Researcher: This site on a bacterial KaiB domain-containing protein mixes exposed hydrophobic side chains with polar loops. How does a binder cover the greasy parts while satisfying the polar groups beside them? We start from a 76-residue minibinder.

Target: MDCSAIYKFRLYVAGDAPNSMQALENLQTLCDAHLAQHYEIEVVDVFREQMRALEDGVFMTPTLLKLEPPAVRRIVGSLKQTEDVLLALGLPPR

Starting binder: MEAEKKLEEIFIKMAKKNGEEVSDIDGGEWVYILMKQLLKEGKVSPEELEKRINKRFPEGEKEGKEIVKLVLKAVQ

Computed backbone of the complex, before any changes:
Amino acid sequence: MDCSAIYKFRLYVAGDAPNSMQALENLQTLCDAHLAQHYEIEVVDVFREQMRALEDGVFMTPTLLKLEPPAVRRIVGSLKQTEDVLLALGLPPR
Amino acid sequence: MEAEKKLEEIFIKMAKKNGEEVSDIDGGEWVYILMKQLLKEGKVSPEELEKRINKRFPEGEKEGKEIVKLVLKAVQ
Repeated sequence: MDCSAIYKFRLYVAGDAPNSMQALENLQTLCDAHLAQHYEIEVVDVFREQMRALEDGVFMTPTLLKLEPPAVRRIVGSLKQTEDVLLALGLPPR
Repeated sequence: MEAEKKLEEIFIKMAKKNGEEVSDIDGGEWVYILMKQLLKEGKVSPEELEKRINKRFPEGEKEGKEIVKLVLKAVQ
């Protein structure tokens, strides 16, 4: 498990909107607590990269995509319910 | 009701139909502006936009048509 590729996340945000900023903070905290240094977070601003949002099917922000490891997972919202987020990402609830 | 707010409500409805929990999202102004811009500039056709929405929300085919219709009105 730990010898596989690192976790790769893409978080779509709408500038500095409150729920987008909350999602980034929550994601960072969750990754630091559960993935140590085995993750990468790419933040994509929908105002700056409009076609990327459409290509990834993003119509609401914040939207989190877990791109690696397979399978791809999607979570919409501020990521404030940590146990639900961990379950959705396929991580143990701790 | 403002077009931005109506669009937001439709996306939330589609997400709920798709079995998704939706809470604490940003307002729908950005997606309304985005769709208007893309259609006005011809970077996406109305048909392609509808297809992408329906791909994301398969159970929301009627709502996807409603969204495209709403945005096209604003572009004209």

Modeller: Every structure and effect here comes from computed predictions of the interface, not from measurement. Each candidate is compared with the baseline, the best design so far, and only improvements carry forward. Residues are the binder's unless I call them the target's.

Researcher: Would R56D be worth keeping?

Modeller: No, predicted binding declines. In helix 3, R56 hydrogen-bonds to the target's G57 backbone and lies against its F59 and R74. Aspartate removes the like-charge pairing with target R74, but keeps only a contact with target G57, without the bond.

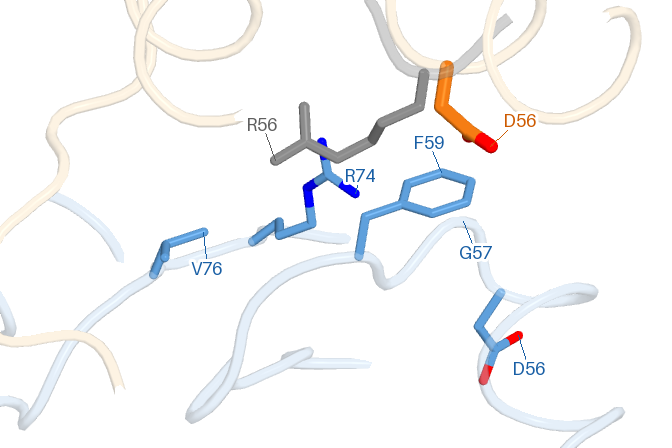
R56D near target G57, F59 and R74, with the old side chain gray, the new orange and target residues blue. The close-ups each come from a single predicted structure, whose polar contacts are dashed; a bond that most other predictions lack is treated as absent in the text.

Researcher: Tell me if R56K compromises binding.

Modeller: Yes, it is predicted to. Lysine keeps the charge and touches target F59, but loses the backbone bond. Positive charge alone seems insufficient.

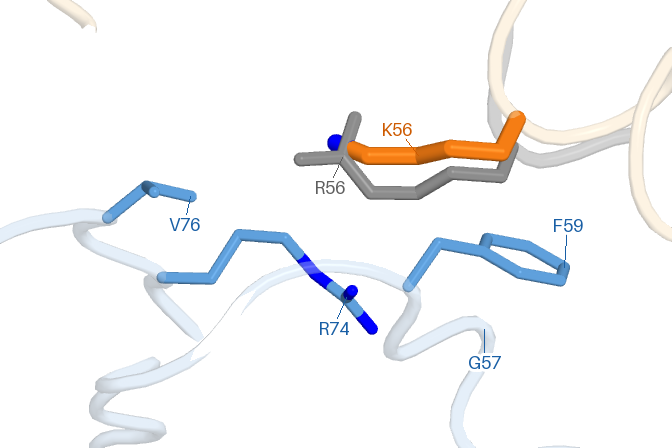
R56K beside target G57, F59 and R74.

Researcher: What happens if we go with F11W?

Modeller: Modelled binding gets weaker. Either ring on helix 1 rests against target F59 and M60, so the contacts don't explain the decline.

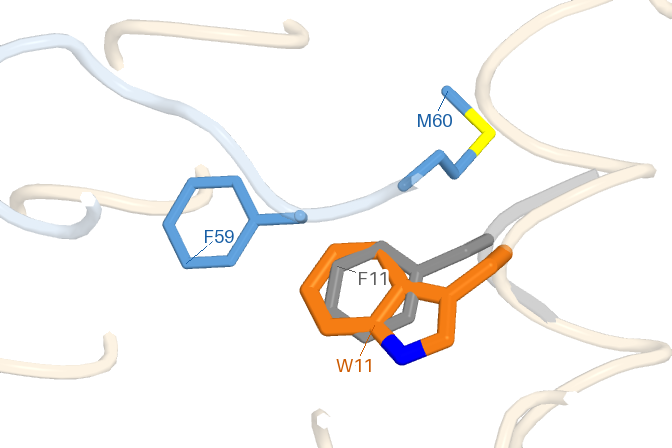
F11W with target F59 and M60.

Researcher: How does R52H look?

Modeller: Promising: predicted binding improves, making this the baseline. Arginine in helix 3 only leans on target L54. Histidine also hydrogen-bonds to that residue's backbone and touches target E55, while V44 reaches target M51. Which addition matters is unclear.

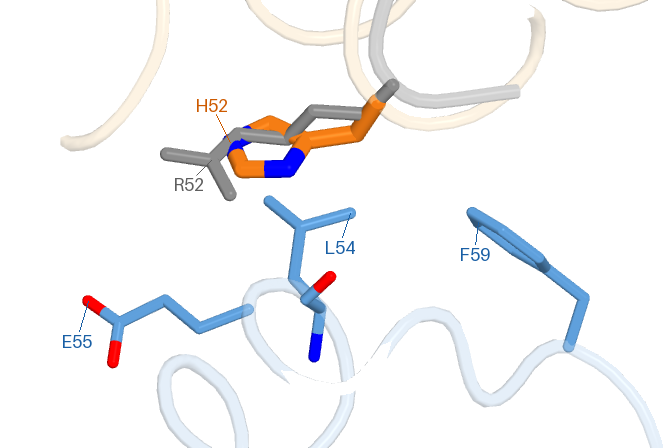
R52H near target L54 and E55.

Researcher: What consequence does R56E+F57W have?

Modeller: Computed binding becomes much weaker. Glutamate forms a salt bridge with target R74, but gives up the target's G57 bond and F59 contact. In the adjoining loop, F57 grazed the target and tryptophan finds no stable partner. The two effects can't be separated.

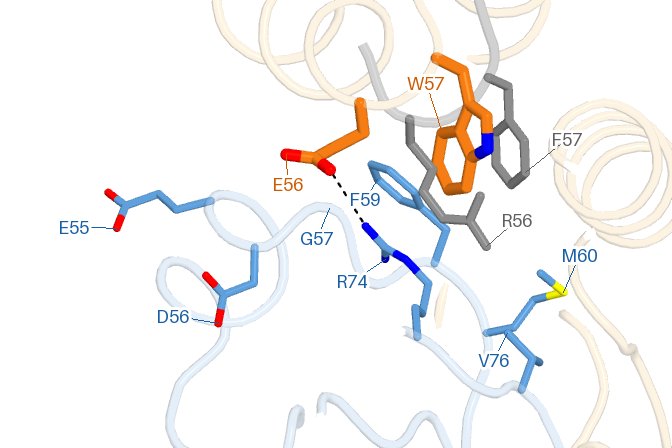
R56E+F57W near target G57, F59, M60 and R74.

Researcher: What would you anticipate from E20K?

Modeller: A decline in predicted binding. This loop residue loses its faint contact with target V76. The cost may be indirect, since the R56 backbone bond disappears and F11 leaves target M60.

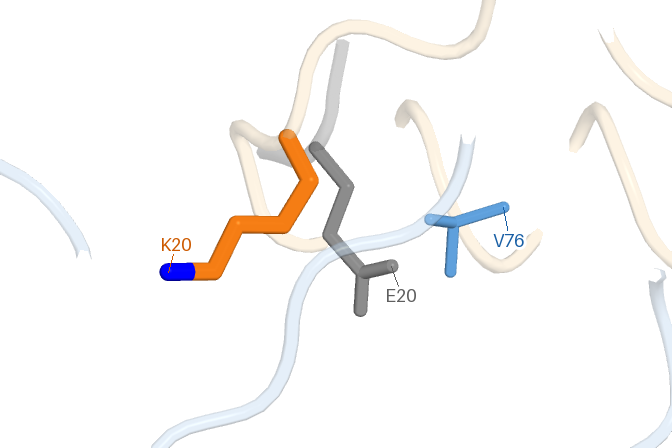
E20K beside target V76.

Researcher: Is E61K worth adopting?

Modeller: Not especially; expected binding barely changes. Neither side chain on helix 4 engages the target consistently, which may be why reversing the charge is tolerated.

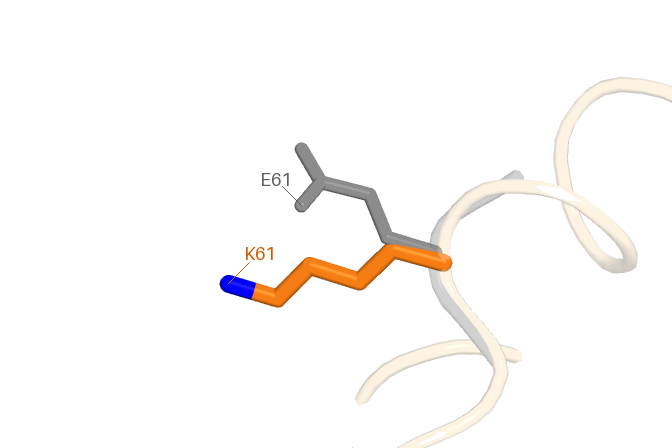
E61K, with no target residue close enough to draw.

Researcher: Does L34V compromise binding?

Modeller: No, it strengthens predicted binding and joins the baseline. Leucine in helix 2 touches target Q50, whereas valine meets target F47 too. The shorter, branched side chain may fit better beside that ring. D24 also gains a backbone hydrogen bond with target S78.

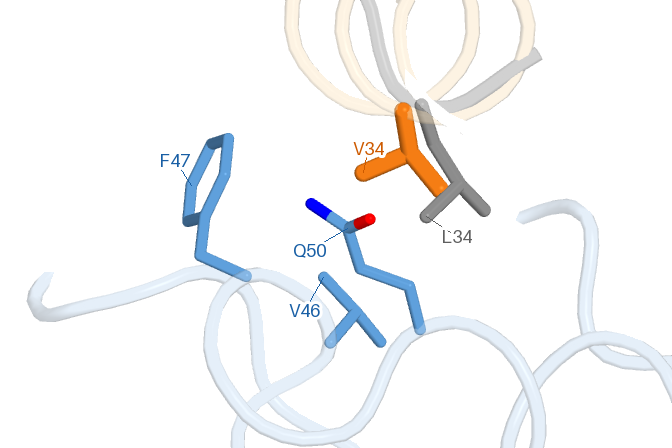
L34V with target V46, F47 and Q50.

Researcher: What happens with D24V+I53T?

Modeller: Predicted binding gets far weaker, and the binder sits differently. Loop residue D24 had hydrogen bonds to target S78 and a salt bridge to target K80, while valine merely brushes target V76. Threonine in helix 3 retains isoleucine's contact with target F59. I suspect the lost polar links, though this pair can't establish that.

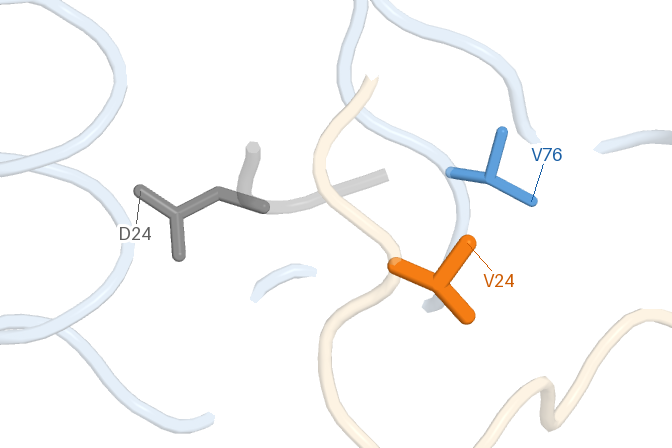
D24V near target V76, with the old binder laid onto the new pose.

Researcher: How does E2S+Q37N look?

Modeller: Promising: modelled binding improves, and both enter the baseline. Loop position 2 has no lasting target contact either way. In helix 2, the shorter amide at 37 preserves the hydrogen bond to target Q50, and L38 gains target L54. Packing may be closer, but neither mutation earns the credit alone.

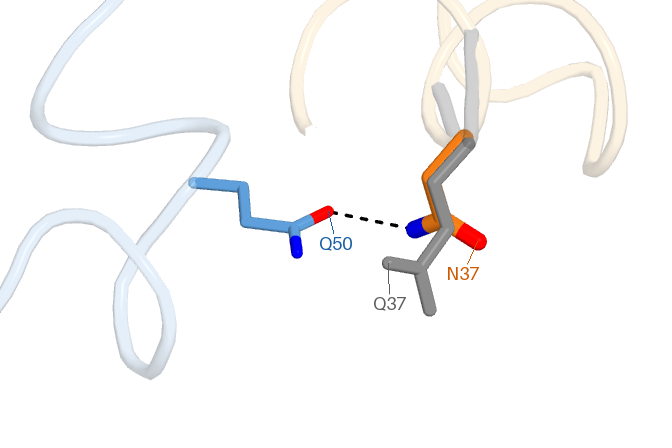
Q37N beside target Q50.

Researcher: What consequence does going back with H52R have?

Modeller: Essentially none for predicted binding, so H52 stays. Arginine touches target L54 and E55 without the backbone bond. Histidine's earlier advantage doesn't recur in this baseline, suggesting that bond is dispensable.

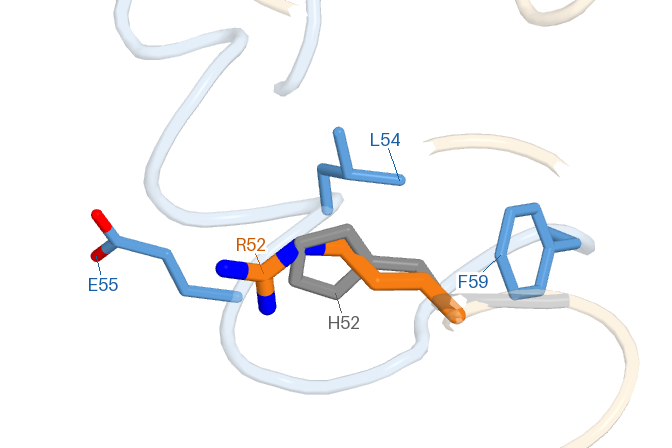
H52R near target L54 and E55.

Researcher: What would you expect from I25T?

Modeller: Essentially no change in computed binding. Threonine loses the contact with target M60, but the loop still bonds to target N19 through its backbone, which either residue can supply.

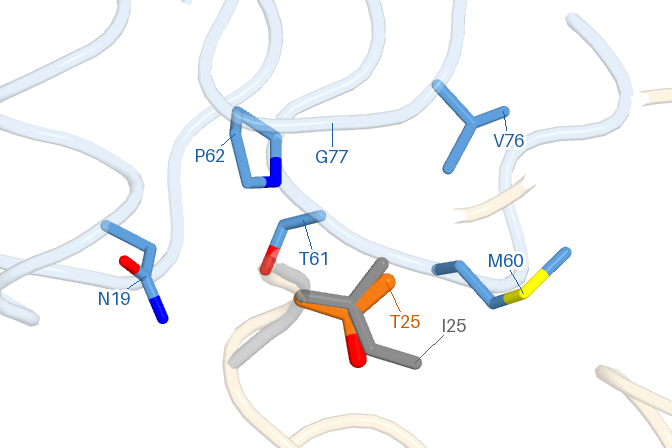
I25T near target N19 and M60.

Researcher: Would D26T+H52F be worth keeping?

Modeller: No, predicted binding falls steeply. Loop residue D26 hydrogen-bonds to the target's N19 and S20 backbone and its S20 and T61 side chains. A carboxylate suits such a cluster of donors. Threonine has bonds to target N19 and T61 but none to target S20. Phenylalanine at 52 loses histidine's bond and adds target M51. The disrupted network is my suspect, although neither mutation is isolated.

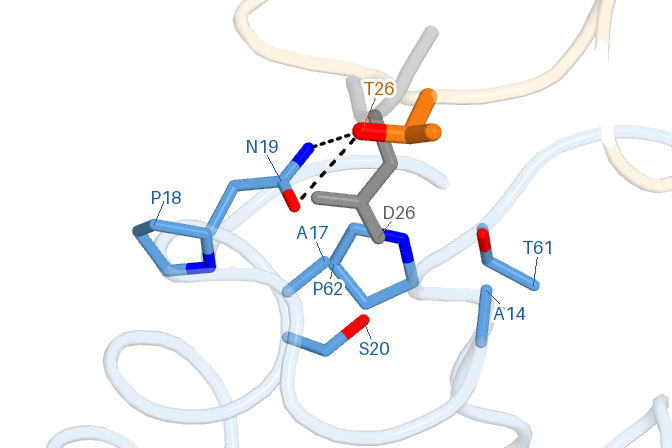
D26T among target A17, N19, S20 and T61.

Researcher: Tell me whether R56Y compromises binding.

Modeller: Yes, modelled binding suffers. Tyrosine still lies against target F59 and R74, but lacks the bond to target G57. Every replacement for R56 loses it, suggesting that arginine's reach and hydrogen-bond donors outweigh the nearby like charge.

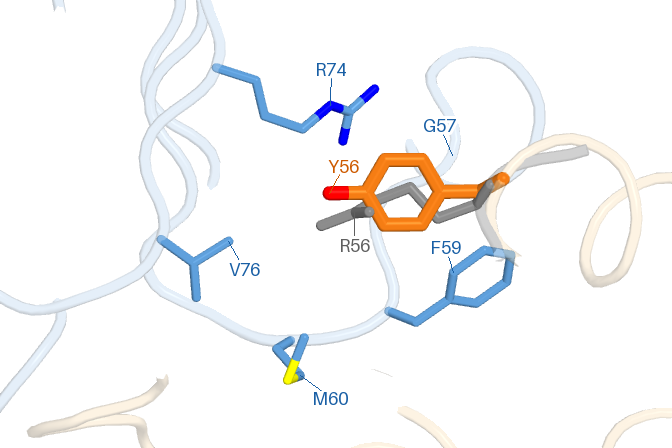
R56Y beside target G57, F59 and R74.

Researcher: What happens if we choose D24I?

Modeller: Predicted binding gets much weaker, and the binder shifts position. Isoleucine settles against target V76, abandoning target S78 and K80. This single mutation supports the idea that aspartate's polar links hold the binder in place.

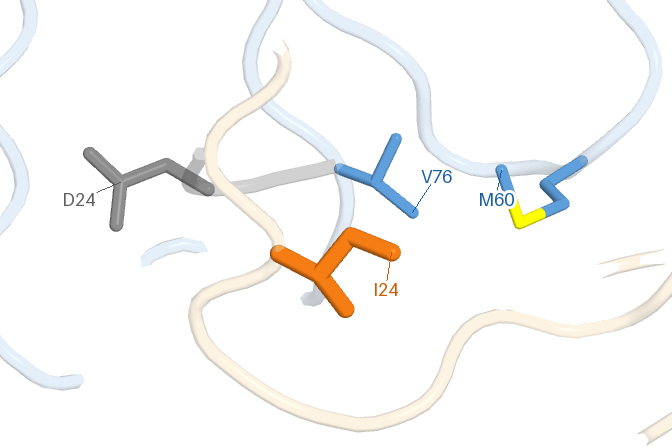
D24I near target M60 and V76, with the old binder laid onto the new pose.

Researcher: How does M35L look?

Modeller: Unremarkable, with expected binding about the same. Methionine in helix 2 rests on target F59, while leucine only skims it and target L54. Other residues covering that ring may compensate.

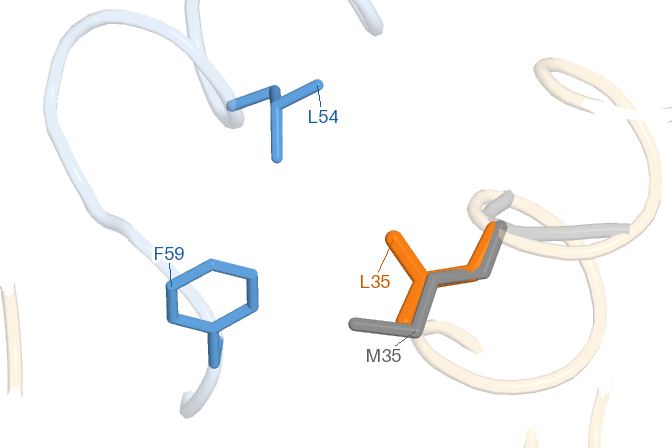
M35L with target L54 and F59.

Researcher: What does H52Y do to binding?

Modeller: Very little, by prediction. Tyrosine keeps the contacts with target L54 and E55 and drops the backbone bond, again suggesting that packing suffices here.

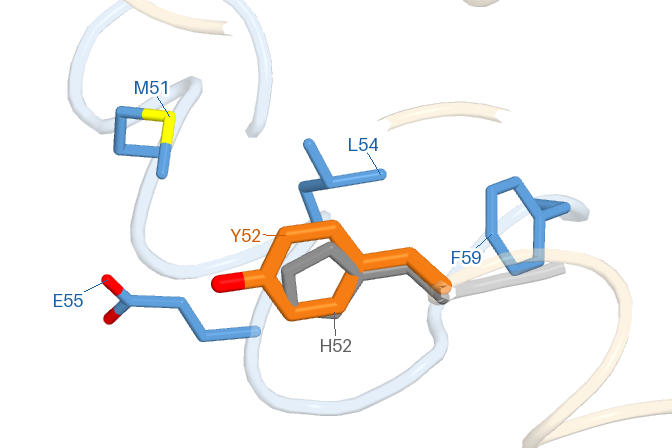
H52Y near target M51, L54 and E55.

Researcher: What would you anticipate from F11W on this baseline?

Modeller: A decline in computed binding. Tryptophan keeps phenylalanine's contacts and adds a hydrogen bond to the target's F59 backbone, but V31 leaves that residue and D24 loses its salt bridge. With both F11W candidates faring worse, the larger ring may be harder to accommodate.

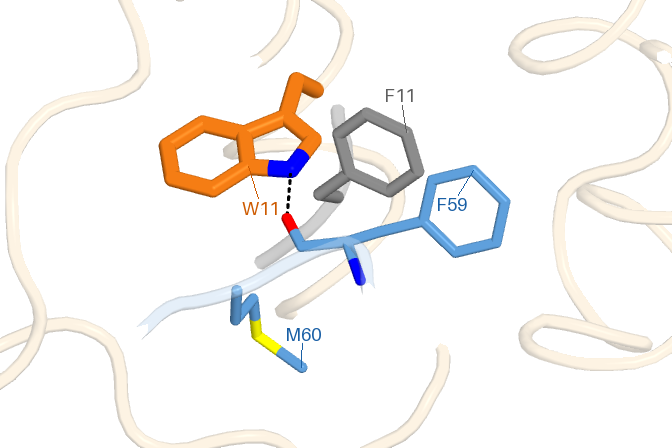
F11W beside target F59 and M60.

Researcher: Which design comes out best overall?

Modeller: The one carrying E2S+L34V+Q37N+R52H. Its predicted binding is far better than the starting design's, and its interface is confidently modelled.

Final binder: MSAEKKLEEIFIKMAKKNGEEVSDIDGGEWVYIVMKNLLKEGKVSPEELEKHINKRFPEGEKEGKEIVKLVLKAVQ

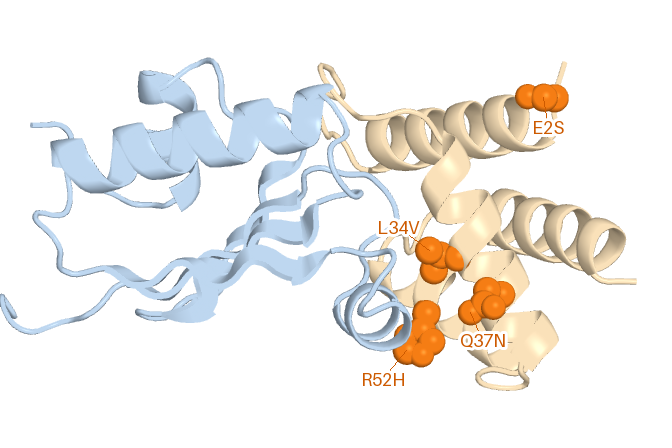
The final complex, with the target pale blue, the binder pale orange and side chains that differ from the start as orange spheres.

Researcher: So what does this target want from a binder?

Modeller: The predictions favor a hydrophobic centre with specific polar anchors. W30, never varied here, spans the target's V46, F47 and V58 to T61 stretch, while F11, V31, M35 and I53 surround target F59. The favored anchors are aspartate at 24 for target S78 and K80, arginine at 56 for the target's G57 backbone, and probably aspartate at 26 for target N19, S20 and T61. Compact valine suits 34, and an amide at 37 pairs with target Q50. Positions 25, 35, 52 and 61 allow some variation.

The predictions argue against hydrophobic replacements at 24, tryptophan at 11, lysine at 20, and trading away R56, even for a charge that complements target R74.